# Tuning a nanobody against an Aureispira SmpA/OmlA lipoprotein

The target is a lipoprotein SmpA/OmlA domain-containing protein from Aureispira, or possibly one domain of it. The site combines a helical surface with a strand and the loop that follows it.

Target sequence: MKYLIYLVLFLFLLQSCNSAPLGPSDQELSTMTRFEKWASLEAGMSEENVFRILGEPSSKRVWAGQTSYKFECFTCKTTFNKNNELWSWFGPSEKLK

Starting nanobody (VHH): QVQLVESGGGLVQAGGSLRLSCAASESIDSFNAVGWFRQAPGPEREFVATIRMFRGSTYYRNSVKGRFTISRDNAKNTVYLQMNNMKPEDTAVYYCAAQVVASSFHEENFDYWGQGTQVTVSS

Predicted structure:
């Protein structure tokens, strides 16, 4: 009985460690345009996950407990709230042609 | 000029259902997202739901999750809001809105707006 309980708890912990990150997989990202990457962002994403999707930002600004990052496109930025969760963003102004 | 035309508003009793339609004058595939905002008597227009044209991802205000469903018909250039189990607090003017740029769903990031359709939920 004791060993079965430990085995079940151990297997449960292993399953918890395999959670997928939010947004596109790394494989999907290799074929996505810049517009598509920005279109895949979701509120609540971590900085780490956003940078995985968008690449590294060009600058960082902290204001009133919020953190904003600029990117290569002229108007492109992300803003994170006090809990380091993606709160708002404004992506490329380029239209599909 | 992009035009958005809402329809399907009206009076419904609490617990009832309505379906709103938003017909676009151009292909909805040209937008990043199309969605719904609402304004009750009071100061603020609030986000309700959006659907992204890329892969059809949907997003909802927490208070409507499980009750409202946003969907699209690309062939008809139309986005729908199915509203079930409606409550008096859902009473508002509902606006269809579309955004071009790949941005978060704050009101200021939507470029085109419909004229609104009244939805009233009686208790």

All structures and effects on binding described here are inferred by computation, not observed in experiments. Numbering runs sequentially along each chain rather than following an antibody scheme.

In the starting model, the binder's CDR3 runs along target residues W87 to S93, with binder A102 and S104 making backbone hydrogen bonds to target G91 and W89, respectively. CDR2 meets the helical surface through R52, F54 and R55, while N32 in CDR1 rests against target F35. Each mutant is built on the running best and compared with it.

## 1. S103T

S103T in CDR3 scores below the starting design and is dropped. The serine lies against target F90, but the threonine mutant cannot be placed reliably, so its contacts are unknown. The extra methyl group may crowd the loop where it follows the target backbone.

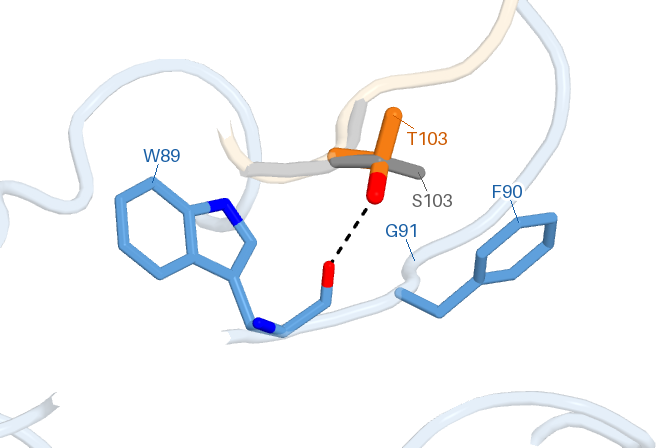
S103T beside target W89, F90 and G91, with the old side chain in gray, the new one in orange and target residues in blue. The close-ups each come from a single predicted structure, whose polar contacts are dashed; the discussion ignores those that don't recur across predictions.

## 2. R55Y and Y112H

Together, R55Y and Y112H are predicted to be harmless but bring no gain, so neither is kept. In CDR2, R55 gives up its salt bridge to target E28, while the tyrosine hydrogen-bonds to the backbone of target E36 and touches A39 and S40. Binder F54 loses target M32, and position 112 in CDR3 has no lasting contact either way. The gains and losses may roughly cancel.

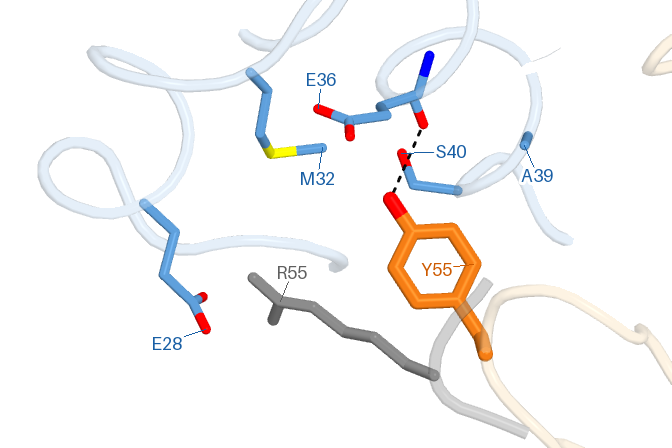
R55Y with target E28, M32, E36, A39 and S40.

## 3. S103D

S103D is predicted to destabilize the complex severely. Where serine sits against target F90, aspartate yields no dependable binding geometry. A carboxylate is costly to remove from water, and an aromatic neighbor probably offers little compensation.

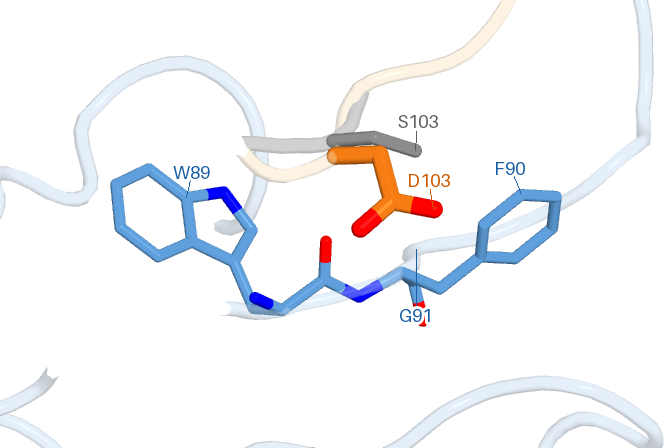
S103D overlaid on the earlier design's pose, near target W89, F90 and G91.

## 4. V101I and S104V

The CDR3 pair V101I and S104V scores far below the running best. V101 originally touches target F90, G91 and S93, while S104 lies against S88 and W89 and hydrogen-bonds to the W89 backbone. The mutant's placement is uncertain. Replacing a small polar side chain with branched valine could disturb the strand pairing, but the two substitutions cannot be separated here.

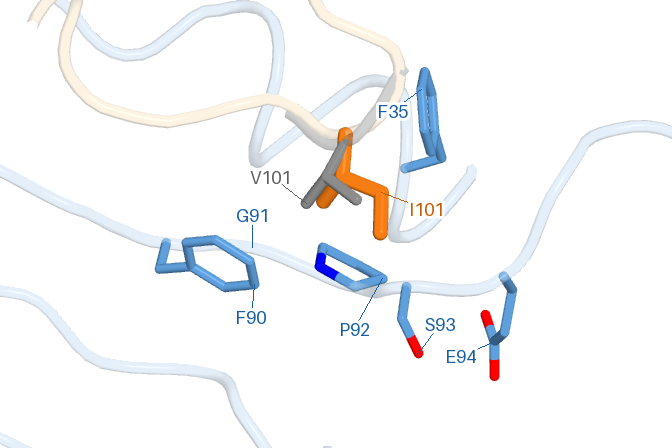
V101I superimposed on the earlier design's pose, with target F35 and F90 through E94.

## 5. S104G and N109E

Combining S104G with N109E is predicted to be very harmful. Beforehand, S104 pairs with the target strand and N109, also in CDR3, only grazes target W89 and F90. Afterward, no trustworthy arrangement emerges. Glycine may loosen the loop, glutamate may bring unwelcome charge near the rings, or both.

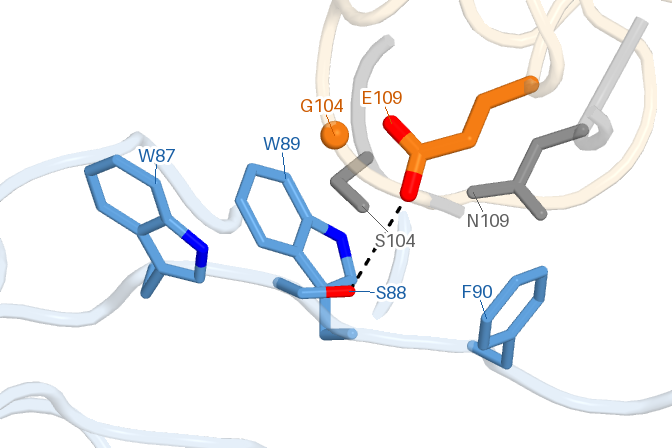
S104G and N109E alongside target W87, S88, W89 and F90.

## 6. S104L

On its own, S104L scores far below the running best. The model cannot settle how this mutant docks, but the loss now belongs to one position. Serine's compact shape and hydroxyl probably suit the close approach to target S88 and W89, whereas leucine is bulkier and has no side-chain hydrogen bond to offer.

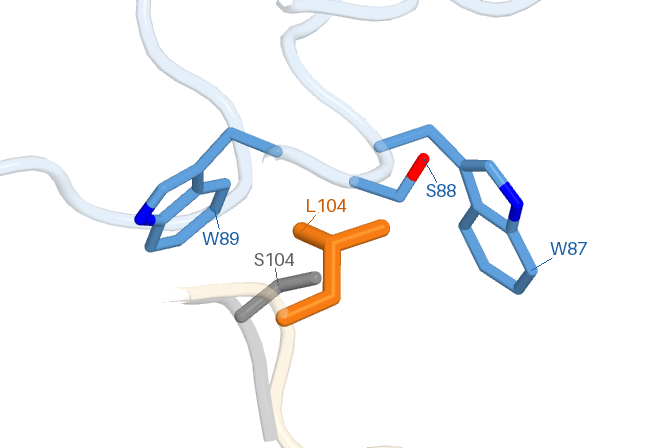
S104L laid over the earlier design's pose, beside target W87, S88 and W89.

## 7. A102F

A102F in CDR3 is predicted to destabilize the complex greatly, leaving the starting design as the running best. Alanine nestles against target F35, W38 and A39 while its backbone bonds to G91. With phenylalanine, the interface cannot be modelled with confidence. The patch is hydrophobic, but it likely has too little room for another ring.

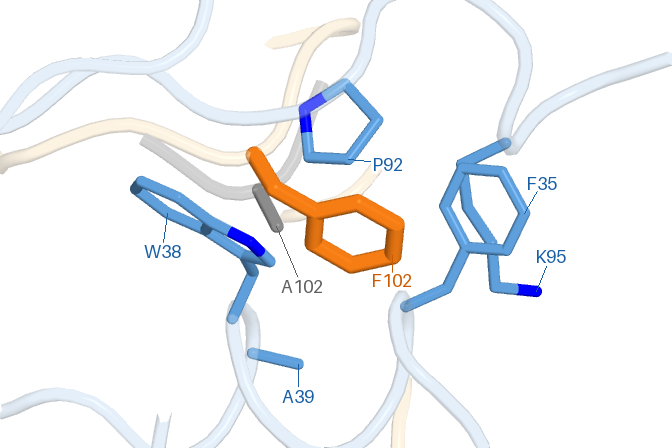
A102F among target F35, W38, A39, P92 and K95.

## 8. R52K

R52K in CDR2 scores above the starting design and becomes the running best. Arginine and lysine both hydrogen-bond to the backbone of target A39 and L41, so the contacts alone do not explain the gain. Exposed carbonyls at the end of a helix generally welcome positive charge, and lysine's compact ammonium group may fit them more comfortably.

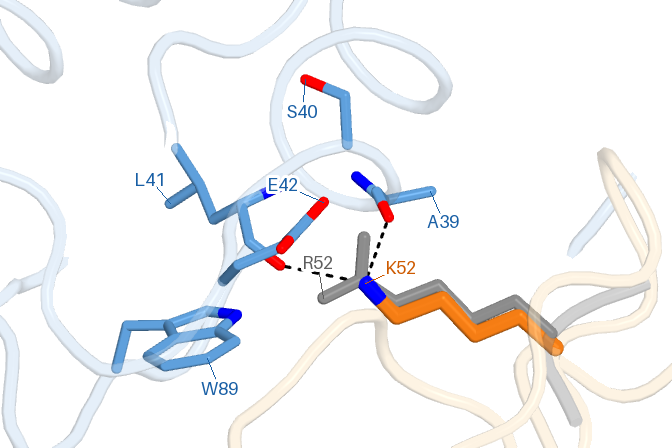
R52K with target A39, S40, L41, E42 and W89.

## 9. D29S

The CDR1 substitution D29S scores about level with the running best and is not retained. Neither residue holds a persistent contact with the target, which is consistent with removal of this charge making little difference.

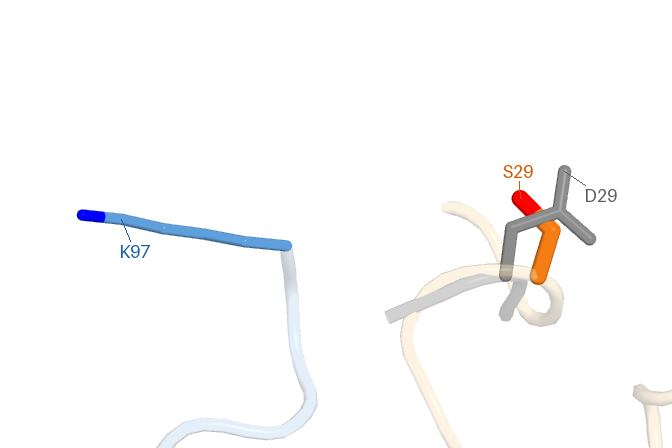
D29S shown with target K97.

## 10. Y59G

Y59G in CDR2 is predicted to be harmless, though no improvement, and the tyrosine stays. Removing the ring loses a contact with target E42, while binder F54 picks up target S40. Either the tyrosine contributes little or the new contact offsets its loss.

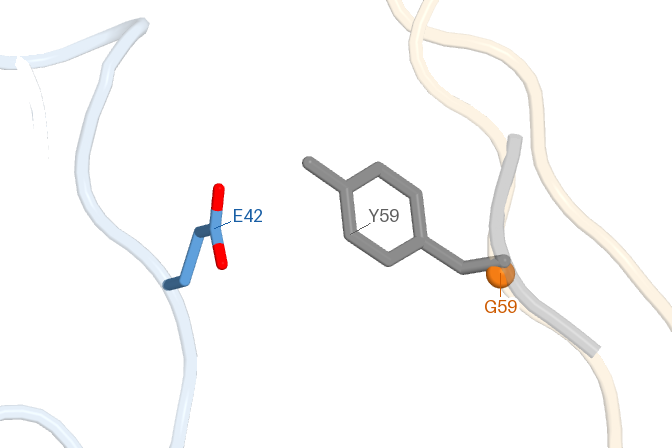
Y59G next to target E42.

## 11. F54M and D111Q

F54M with D111Q is predicted to be helpful, and both are carried forward. In the running best, F54 touches only target E36, whereas methionine also reaches A39 and S40. Binder A102 gains a backbone hydrogen bond with target P92 as well.

A flexible side chain may follow the helix surface better than a rigid ring. Position 111 has no stable target contact before or after, but it could influence the shape of CDR3, so the credit belongs to the pair.

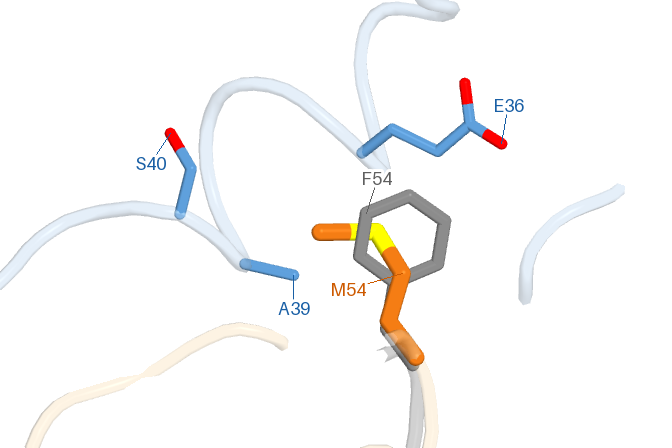
F54M against target E36, A39 and S40.

## 12. D29S and V101Q

The mutant carrying D29S and V101Q scores above the running best and replaces it. Glutamine keeps valine's contacts with target F90 and S93 and adds G91 and P92. Binder S103 gains a hydrogen bond to the target G91 backbone, while M54 loses target S40 and position 29 loses a glancing contact with target K95.

Fuller coverage of the target loop is a plausible cause, since D29S alone is neutral in mutant 9. That comparison uses an earlier background, however, and V101Q is not tested alone.

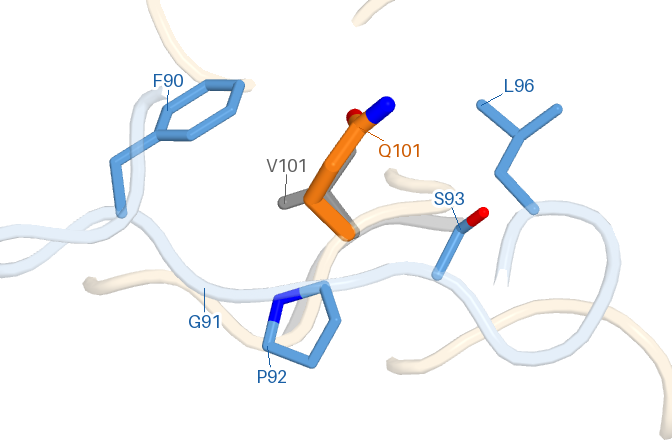
V101Q with target F90, G91, P92, S93 and L96.

## 13. S103G and S104P

Introducing S103G and S104P is predicted to be highly harmful. The serines hydrogen-bond to the target backbone at G91 and W89, respectively, and without them the binder has no reliable placement. Proline lacks a backbone NH and restricts the chain's shape, so it could disrupt strand pairing, while glycine removes the side chain beside target F90. Either may contribute.

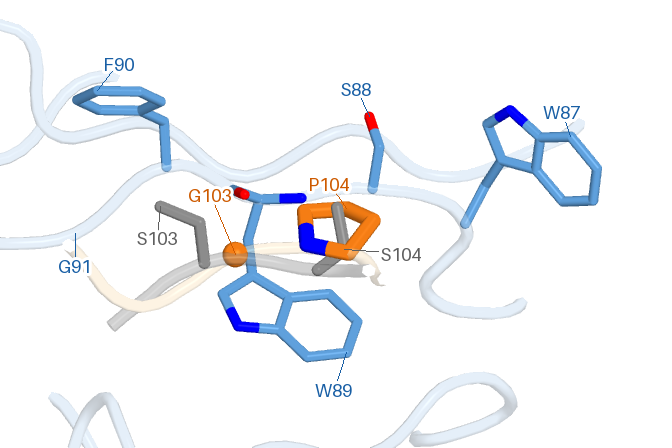
S103G and S104P overlaid on the earlier design's pose, along target W87 through G91.

## 14. Q101Y

Q101Y is predicted to stabilize the complex and joins the running best. Tyrosine retains target F90, P92 and S93 but loses G91, and the hydrogen bond from binder S103 to that glycine also disappears. The gain may therefore reflect the quality of the packing, as aromatic rings tend to sit well against phenylalanine and proline.

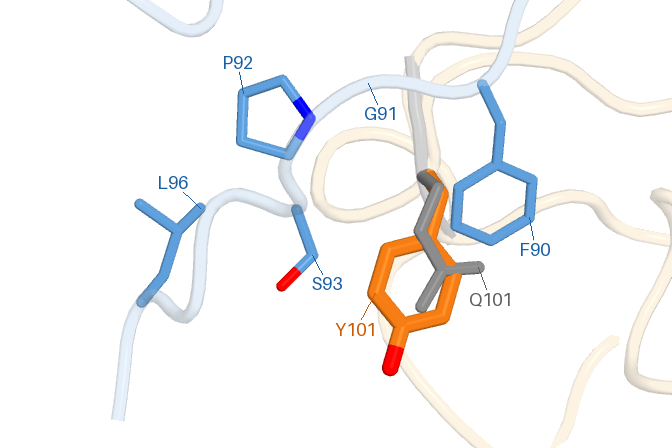
Q101Y beside target F90, G91, P92, S93 and L96.

## 15. R55L and S104R

With R55L and S104R, the design scores far below the running best. Leucine forfeits the salt bridge to target E28 and finds no lasting replacement. R104 keeps the backbone pairing with target W89 and adds packing and a hydrogen bond at W87, but loses serine's other bond to W89.

Elsewhere, binder M54, A102 and H106 lose target A39, F35 and S88, respectively. The long arginine may be shifting the binder out of its seat, although the lost salt bridge could also matter.

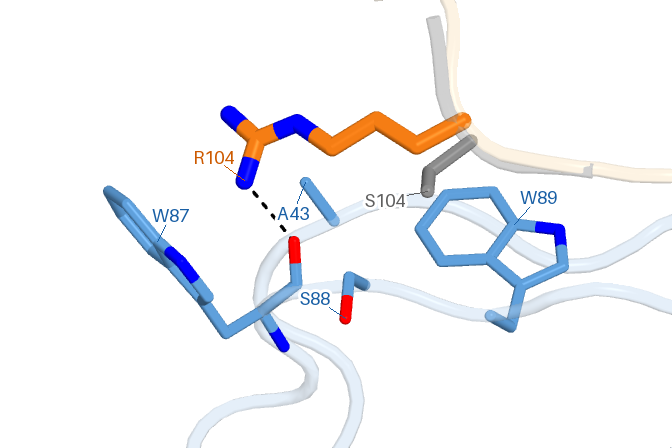
S104R with target A43, W87, S88 and W89.

## 16. A102G

A102G is predicted to be strongly destabilizing. Alanine contacts target F35, W38 and A39 and now bonds through its backbone to both G91 and P92, whereas the glycine mutant gives no convincing docked model. Removing the methyl group probably leaves a hydrophobic gap and makes the loop more flexible. Taken with A102F, this suggests a narrow size preference.

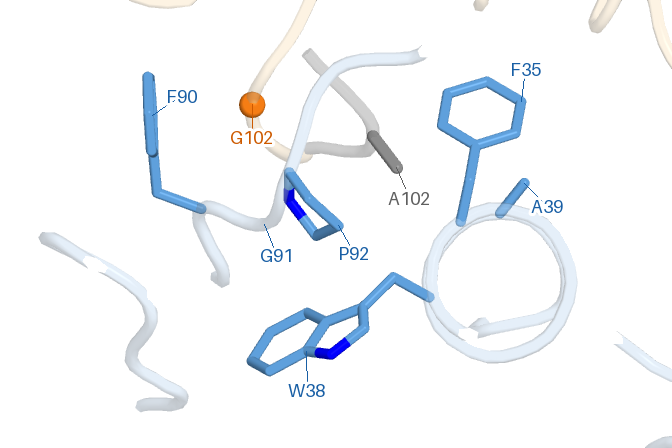
A102G superimposed on the earlier design's pose, among target F35, W38, A39, F90, G91 and P92.

## 17. N32I and Y101K

N32I plus Y101K scores far below the running best, and neither is adopted. Binder N32 rests on target F35, and Y101 covers target F90, P92 and S93. The mutant's contacts cannot be assigned reliably. Lysine may be a poor substitute for the ring on this largely nonpolar patch, or branched isoleucine may fit badly at F35.

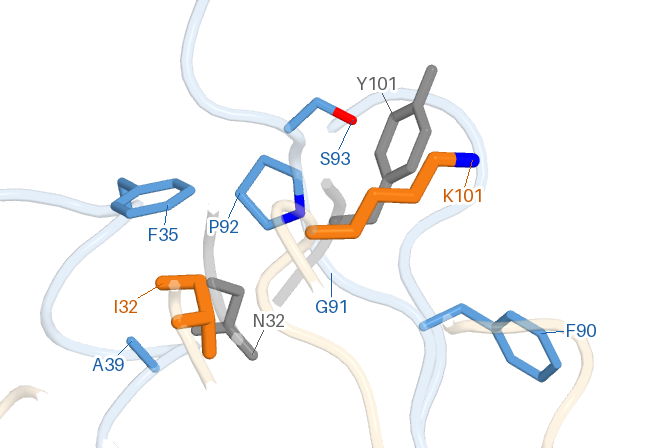
N32I and Y101K with target F35, A39 and F90 through S93.

## What this target wants from a binder

The overall best is mutant 14, which carries D29S, R52K, F54M, V101Y and D111Q relative to the start. It scores far above the starting design, and its interface is predicted with confidence.

Final sequence: QVQLVESGGGLVQAGGSLRLSCAASESISSFNAVGWFRQAPGPEREFVATIKMMRGSTYYRNSVKGRFTISRDNAKNTVYLQMNNMKPEDTAVYYCAAQVYASSFHEENFQYWGQGTQVTVSS

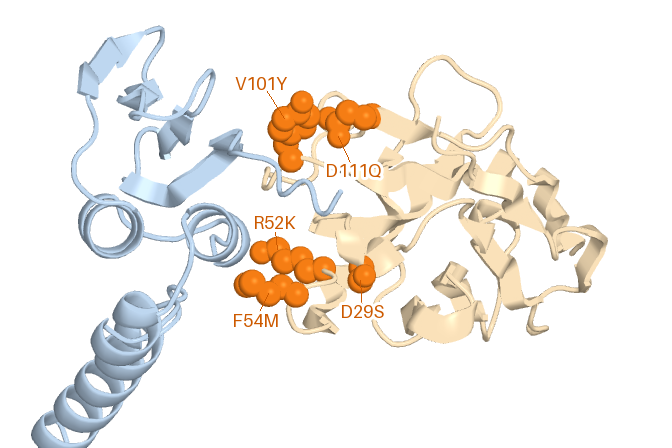
The final complex, with the target in pale blue, the binder in pale orange and side chains that differ from the start as orange spheres.

The predictions favor a CDR3 that lies close along target W87 to P92, with small residues at its center. Binder position 102 prefers alanine against target F35, W38 and A39, and positions 103 and 104 prefer serine. Next door, position 101 has room for more, with tyrosine the best residue tried against target F90, P92 and S93. Binder N32, H106 and N109 add packing, though none is tested alone.

In CDR2, the models favor lysine at 52 for the backbone of target A39 and L41. Methionine at 54 appears to suit the helix, with the caveat that it arrives alongside D111Q. R55 pairs with target E28, although a tyrosine making other contacts seems tolerated. Binder positions 29 and 59 look permissive.

The predictions argue against enlarging or shrinking A102, adding branching or negative charge at 103, and putting leucine at 104. Every double mutant that replaces S104 also fares much worse, as does N32I with Y101K. The favored approach is to preserve A102, S103 and S104 and refine the side chains around them.